Student: A tryptophan sits beside a tyrosine in a helix of this site on TsaE, the tRNA threonylcarbamoyladenosine biosynthesis protein from the Parcubacteria group. We approach it with a 68-residue minibinder.

The target sequence is MQKVFNLKTPRELKLAARALLAQKPKVIALSGPLGAGKTVLTQAIAEFLGIKQVPTSPTFVIEQIYQVPGLKKYRFLVHVDCYRLKSKNEIPALDLEYWLNQNHTLVIIEWAEKIKVWLKKFQPLWVRIDLRPRGRRIYFNNRAPV

The starting binder is MIIKYDPEEVRTKELREKAIKELLEKFGKNLDEVYIVVDTPKGADRRAVIEFAELLAKNDFRFVVNFQ

How do they meet?

Tutor: The binder's third helix lies against the target's A93 to W99 region, while its third strand pairs with the target strand containing I62 to Q67. All the structures here are models, and the binding outcomes drawn from them are predictions, not measurements.

Student: The first design has F63L and N66K. Binder F63 rests against target I65, Y66, Q67 and F76, while N66 contacts P58 and V61 and hydrogen-bonds to Q64. What happens?

Tutor: It underperforms badly in silico, and the binder cannot be placed reliably. Losing the ring or replacing a compact amide with a long, charged chain could each be responsible. The starting sequence remains the working design.

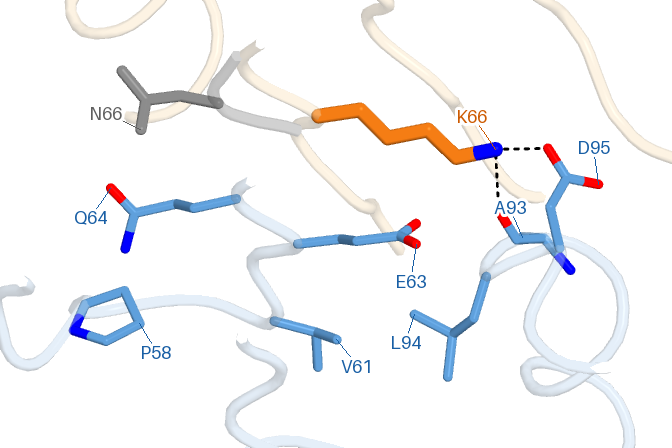
Binder N66K near target P58, V61 and Q64, with the old side chain gray, the new one orange and target residues blue. Here and below, any dashes link polar atoms that lie close in one sampled model; the discussion ignores those that don't recur across predictions.

Student: What about Y35F with K42I? Binder Y35 grazes target Q53 and Y66, and K42 has no lasting partner.

Tutor: This is far less likely to bind, by the model, and again its placement is uncertain. Such faint original contacts don't explain the drop. We keep neither mutation.

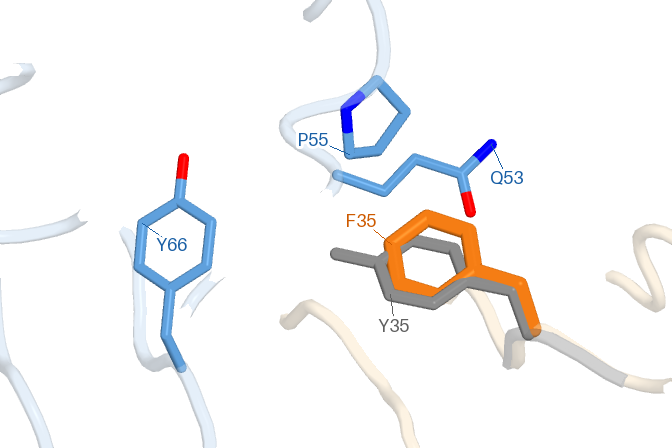
Binder Y35F, laid onto the earlier design's pose, near target Q53, P55 and Y66.

Student: And A57N with R62P? Binder A57 contacts target F76 and hydrogen-bonds through its backbone to R75. R62, in a loop, brushes target Q67.

Tutor: The pair is predicted to boost binding and becomes the working design. N57 keeps those interactions and also leans against R75, while P62 still only brushes Q67. Asparagine may fill the helix's edge better, or proline may stiffen the loop before the pairing strand. Their effects can't be separated.

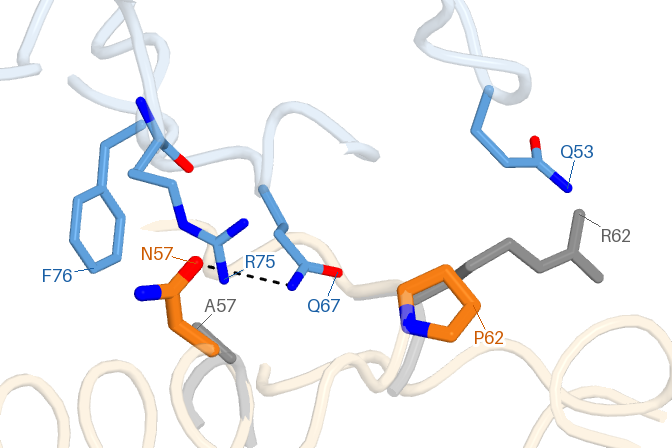
Binder A57N and R62P near target Q67, R75 and F76.

Student: Next come L56H and V65A. Binder L56 has no regular target contact. V65 pairs its backbone with target I65 and touches its side chain.

Tutor: They are expected to reduce affinity, so both are dropped. H56 finds no partner, and A65 keeps only the backbone bond. Binder F63 loses contact with target I65, Y66 and Q67, although binder D60 gains hydrogen bonds to Q67 and the G70 backbone. Alanine, smaller and less suited to strands than valine, may loosen this edge.

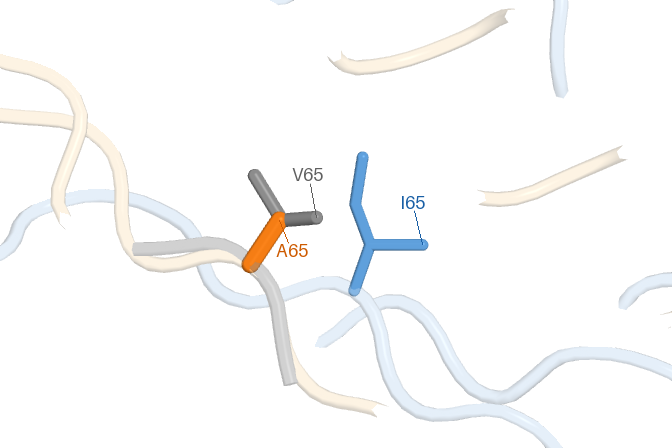
Binder V65A beside target I65.

Student: How do E54Y and V64N fare? Binder E54 lies against target F76 and hydrogen-bonds to Y98 and Q102. V64 touches target Y66.

Tutor: The model makes binding much less likely, and the working design stands. Y54 still meets F76 but loses the hydrogen bonds, suggesting that a bulky ring is a poor substitute for the carboxylate. N64 still reaches Y66, though it offers that ring a more polar neighbour.

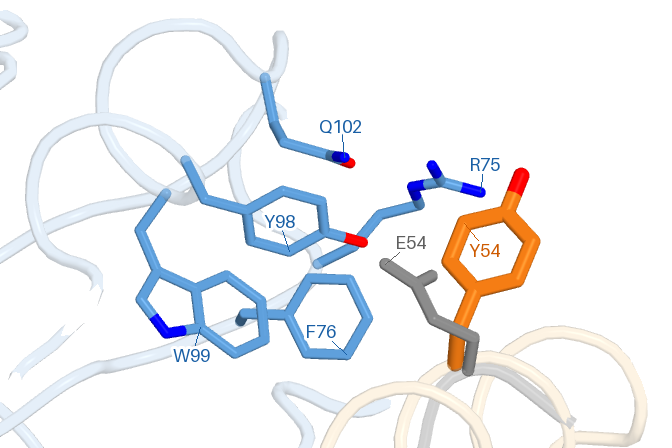
Binder E54Y near target F76, Y98 and Q102.

Student: Suppose we make F61S and V65W. Binder F61 skims target Q67, and V65 is the strand partner of target I65.

Tutor: Predicted binding diminishes sharply, so we discard both. S61 still skims Q67, and W65 keeps its backbone bond and contact with I65, but binder Y35 loses contact with target Q53. Tryptophan may be too bulky here, though the contacts leave the size of the loss unexplained.

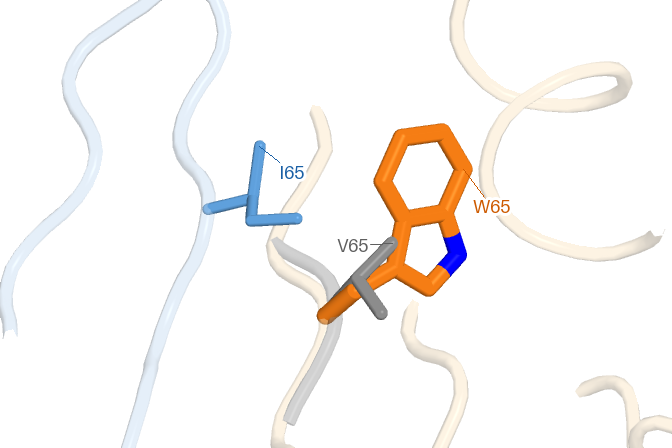
Binder V65W beside target I65.

Student: What of R46I with N66F? Binder R46 forms salt bridges with target E63 and D95, hydrogen-bonds to the A93 and L94 backbone, and rests on L94. N66 touches target V61 and bonds to Q64.

Tutor: This design underperforms by a wide margin in silico and is set aside. I46 merely grazes A93. F66 contacts target S57, V61 and Q64 without the hydrogen bond, and binder Y35 again loses Q53. Hydrophobic side chains probably leave the target's acids and other polar groups unsatisfied.

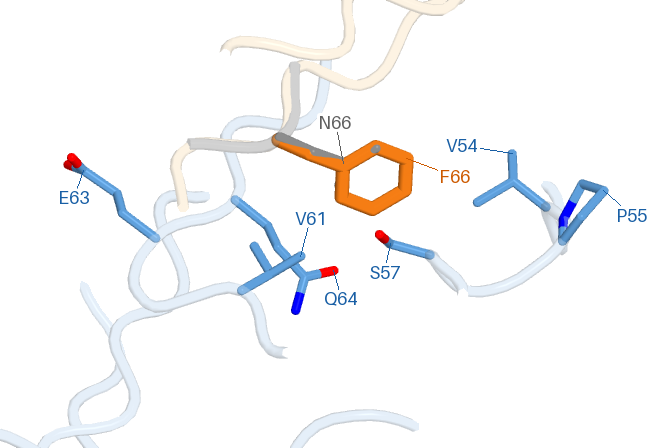
Binder N66F near target S57, V61 and Q64.

Student: Then D32E and F63D? Binder D32 lightly touches target K52, and F63 covers target I65, Y66, Q67 and F76.

Tutor: We expect greatly reduced affinity, with no dependable binding arrangement, and keep neither. The likelier culprit is aspartate, since placing a charge against a largely hydrophobic patch is costly, but D32E could contribute.

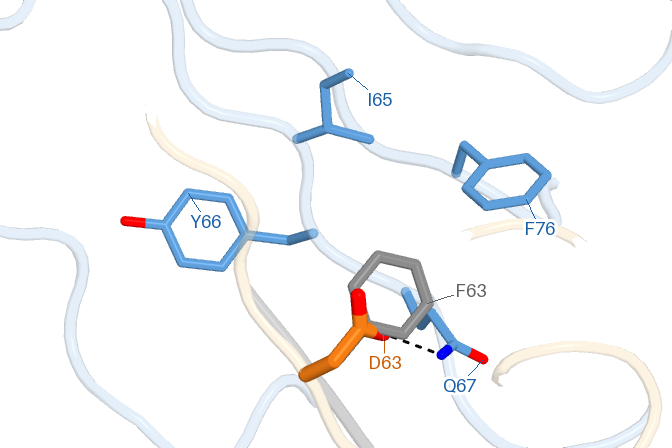
Binder F63D near target I65, Y66, Q67 and F76.

Student: How about Y35V and N57S? Binder Y35 lies against target Q53. N57 contacts target R75 and F76, with a backbone bond to R75.

Tutor: They underperform in silico, leaving the working design unchanged. V35 hardly reaches Q53, though binder V64 now touches it. S57 hydrogen-bonds to Q67 and R75 and still meets F76, but no longer nestles against R75. The extra bonding apparently fails to compensate for smaller side chains.

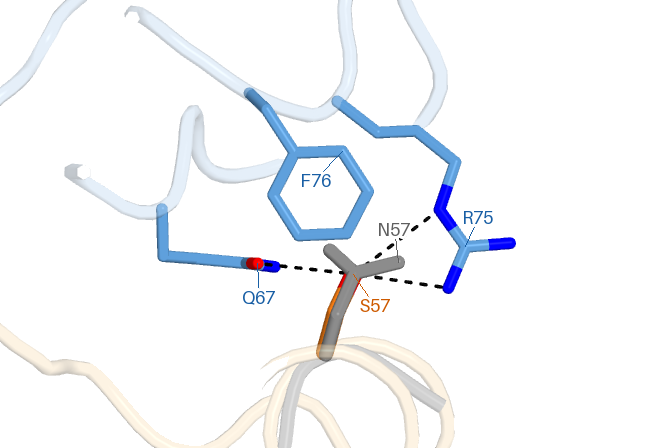
Binder N57S near target Q67, R75 and F76.

Student: And D32S with R46Y? Binder D32 grazes target K52, while R46 bridges target E63 and D95 and bonds to the nearby backbone.

Tutor: These are predicted to diminish binding substantially, so neither stays. S32 loses touch with the target. Y46 hydrogen-bonds to E63 and the L94 backbone and contacts L94 and D95, but forms no salt bridge. As with isoleucine, the missing positive charge is a plausible cause.

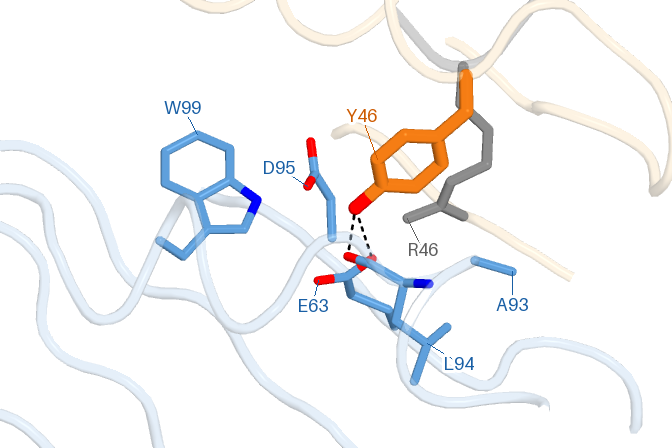
Binder R46Y near target E63, A93, L94 and D95.

Student: What happens with I50F and N57Y? Binder I50 sits against target D95, Y98 and W99, and N57 against target R75 and F76.

Tutor: The design is far less likely to bind, by the model, and is dropped. F50 adds contact with target I65 and Y57 with Q67, yet the backbone bond to R75 disappears, as does binder E54's bond to Y98. The larger rings may push the helix out of position.

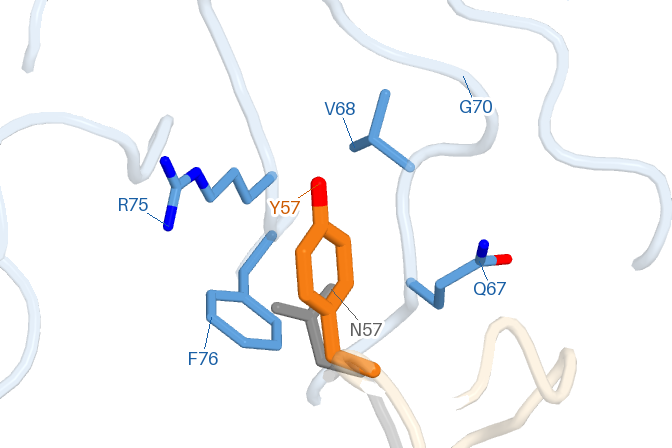
Binder N57Y near target Q67, R75 and F76.

Student: Consider E54D with F63W. Binder E54 reaches target F76, Y98 and Q102, and F63 covers the patch around target Y66.

Tutor: Expected affinity falls steeply, so we retain the working design. W63 keeps the same partners, and binder F61 gains a backbone bond to Q67. However, D54 makes no lasting contact, and binder I50 loses target D95. Aspartate has the same charge as glutamate but seems too short.

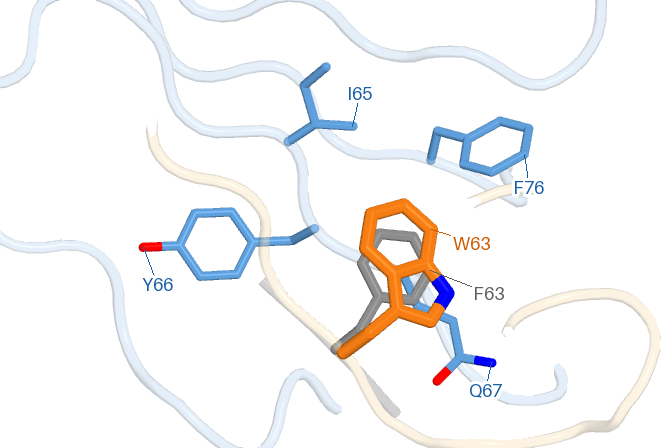
Binder F63W near target I65, Y66, Q67 and F76.

Student: What about F61V and F63A? Binder F61 brushes target Q67, while F63 spans target I65, Y66, Q67 and F76.

Tutor: Binding is predicted to diminish, and both are left behind. V61 still brushes Q67. A63 touches only Q67, with which it pairs backbones, and binder N57 gains contact there too. Uncovering the hydrophobic patch probably hurts. Still, this loss is milder than in the other designs altering F63, so their larger drops may involve poorly fitting replacements or the accompanying mutations.

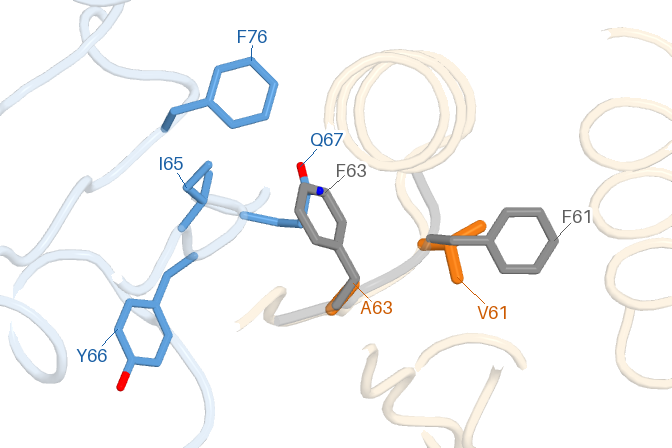
Binder F63A and F61V near target I65, Y66, Q67 and F76.

Student: And I50M with F67H? Binder I50 meets target D95, Y98 and W99. F67 pairs its backbone with target I62 and E63 and lies against E63 and I65.

Tutor: In silico it underperforms heavily, so neither is kept. Both new residues retain those partners, but binder R46 loses its contact and backbone bond with target L94. Flexible methionine or more polar histidine may unsettle the packing around that arginine.

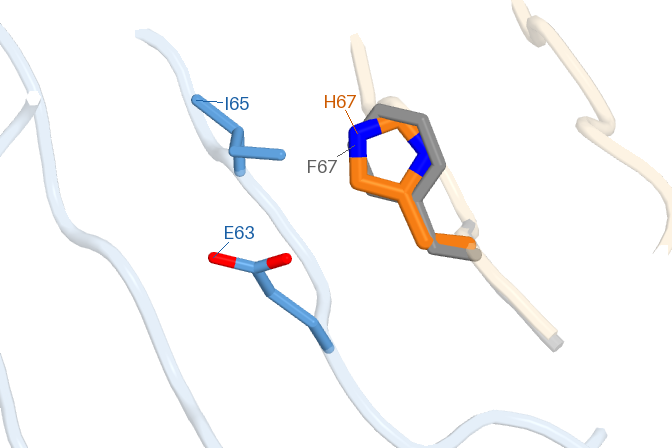
Binder F67H near target E63 and I65.

Student: How do D6S and V34A do? Neither binder D6, in a loop, nor V34, in the second strand, makes sustained contact with the target.

Tutor: They are expected to enhance affinity, and both join the working design. Neither new residue engages the target. Binder Y35, however, trades target Q53 for contact with V54 and a hydrogen bond to the K52 backbone, and binder N66 touches P58. The effect looks indirect, perhaps a repositioning of the strand, and can't be assigned to either mutation alone.

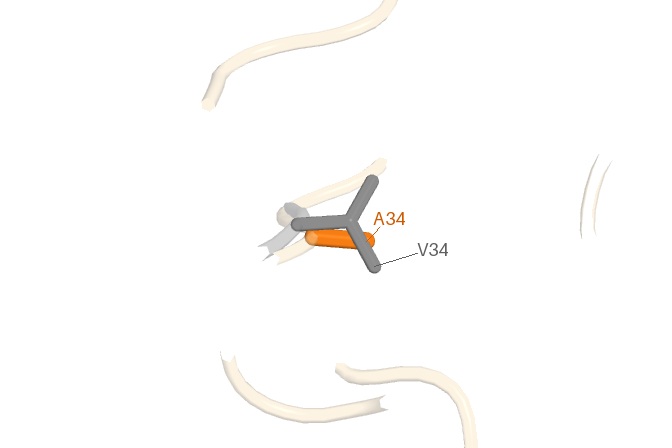
Binder V34A, with no target residue close enough to be drawn.

Student: What of R46L with F67M? Binder R46 ties together target E63, D95 and the A93 and L94 backbone. F67 pairs with the target strand and touches E63 and I65.

Tutor: The model predicts much weaker binding, so both go. M67 keeps the same partners, but L46 only touches D95, without salt bridges or hydrogen bonds. This again suggests that the acidic site wants arginine, although losing the ring at 67 may also matter.

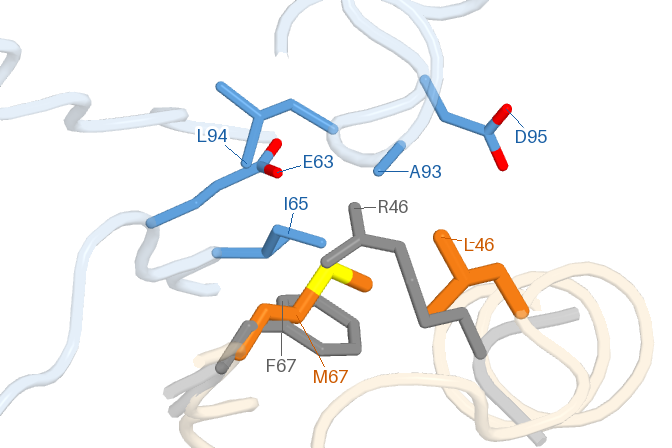
Binder F67M and R46L near target E63, I65, L94 and D95.

Student: And A53F with Q68F? Binder A53 just reaches target F76, and Q68 hydrogen-bonds to the target's T59 backbone.

Tutor: Binding becomes considerably less likely, by the model, and neither is adopted. F53 contacts target F76 and W99, while F68 contacts target F60 and V61 but loses the hydrogen bond. Binder N57 gains a bond to Q67 and loses one to the R75 backbone, I50 loses D95, and E54 loses F76. A ring at 53 may wedge the helix away.

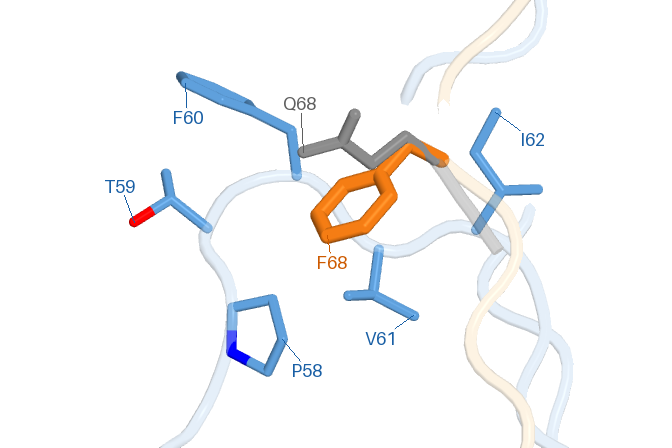
Binder Q68F near target T59, F60 and V61.

Student: Which design comes out best overall?

Tutor: The one carrying D6S, V34A, A57N and R62P. It far outperforms the start in silico, and its interface is modelled with confidence.

Its sequence is MIIKYSPEEVRTKELREKAIKELLEKFGKNLDEAYIVVDTPKGADRRAVIEFAELLNKNDFPFVVNFQ

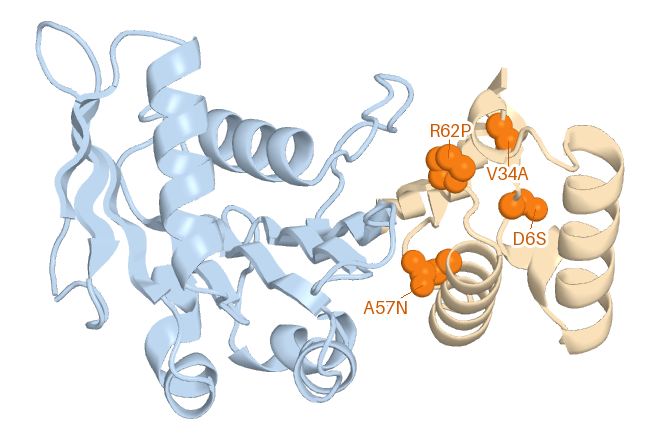
The final complex, with the target pale blue, the binder pale orange and side chains that differ from the start as orange spheres.

Student: So what does this target want from a binder?

Tutor: With the caution that mutations came in pairs, the predictions favor a strand that pairs with the target's I62 to Q67 segment. On the binder, that means phenylalanine at 63 over the hydrophobic patch and at 67 against E63 and I65, valines at 64 and 65, and amides at 66 and 68 for target Q64 and the T59 backbone. Nearby, binder Y35 can reach the target's K52 backbone.

On the binder's helix, they favor arginine at 46 for target E63 and D95, isoleucine at 50 against Y98 and W99, a small residue at 53, glutamate at 54 to reach Y98, and asparagine at 57 beside R75 and F76. They disfavor removing the charge at 46, adding one at 63, shortening 54, or crowding the interface with larger rings, even when those rings add contacts.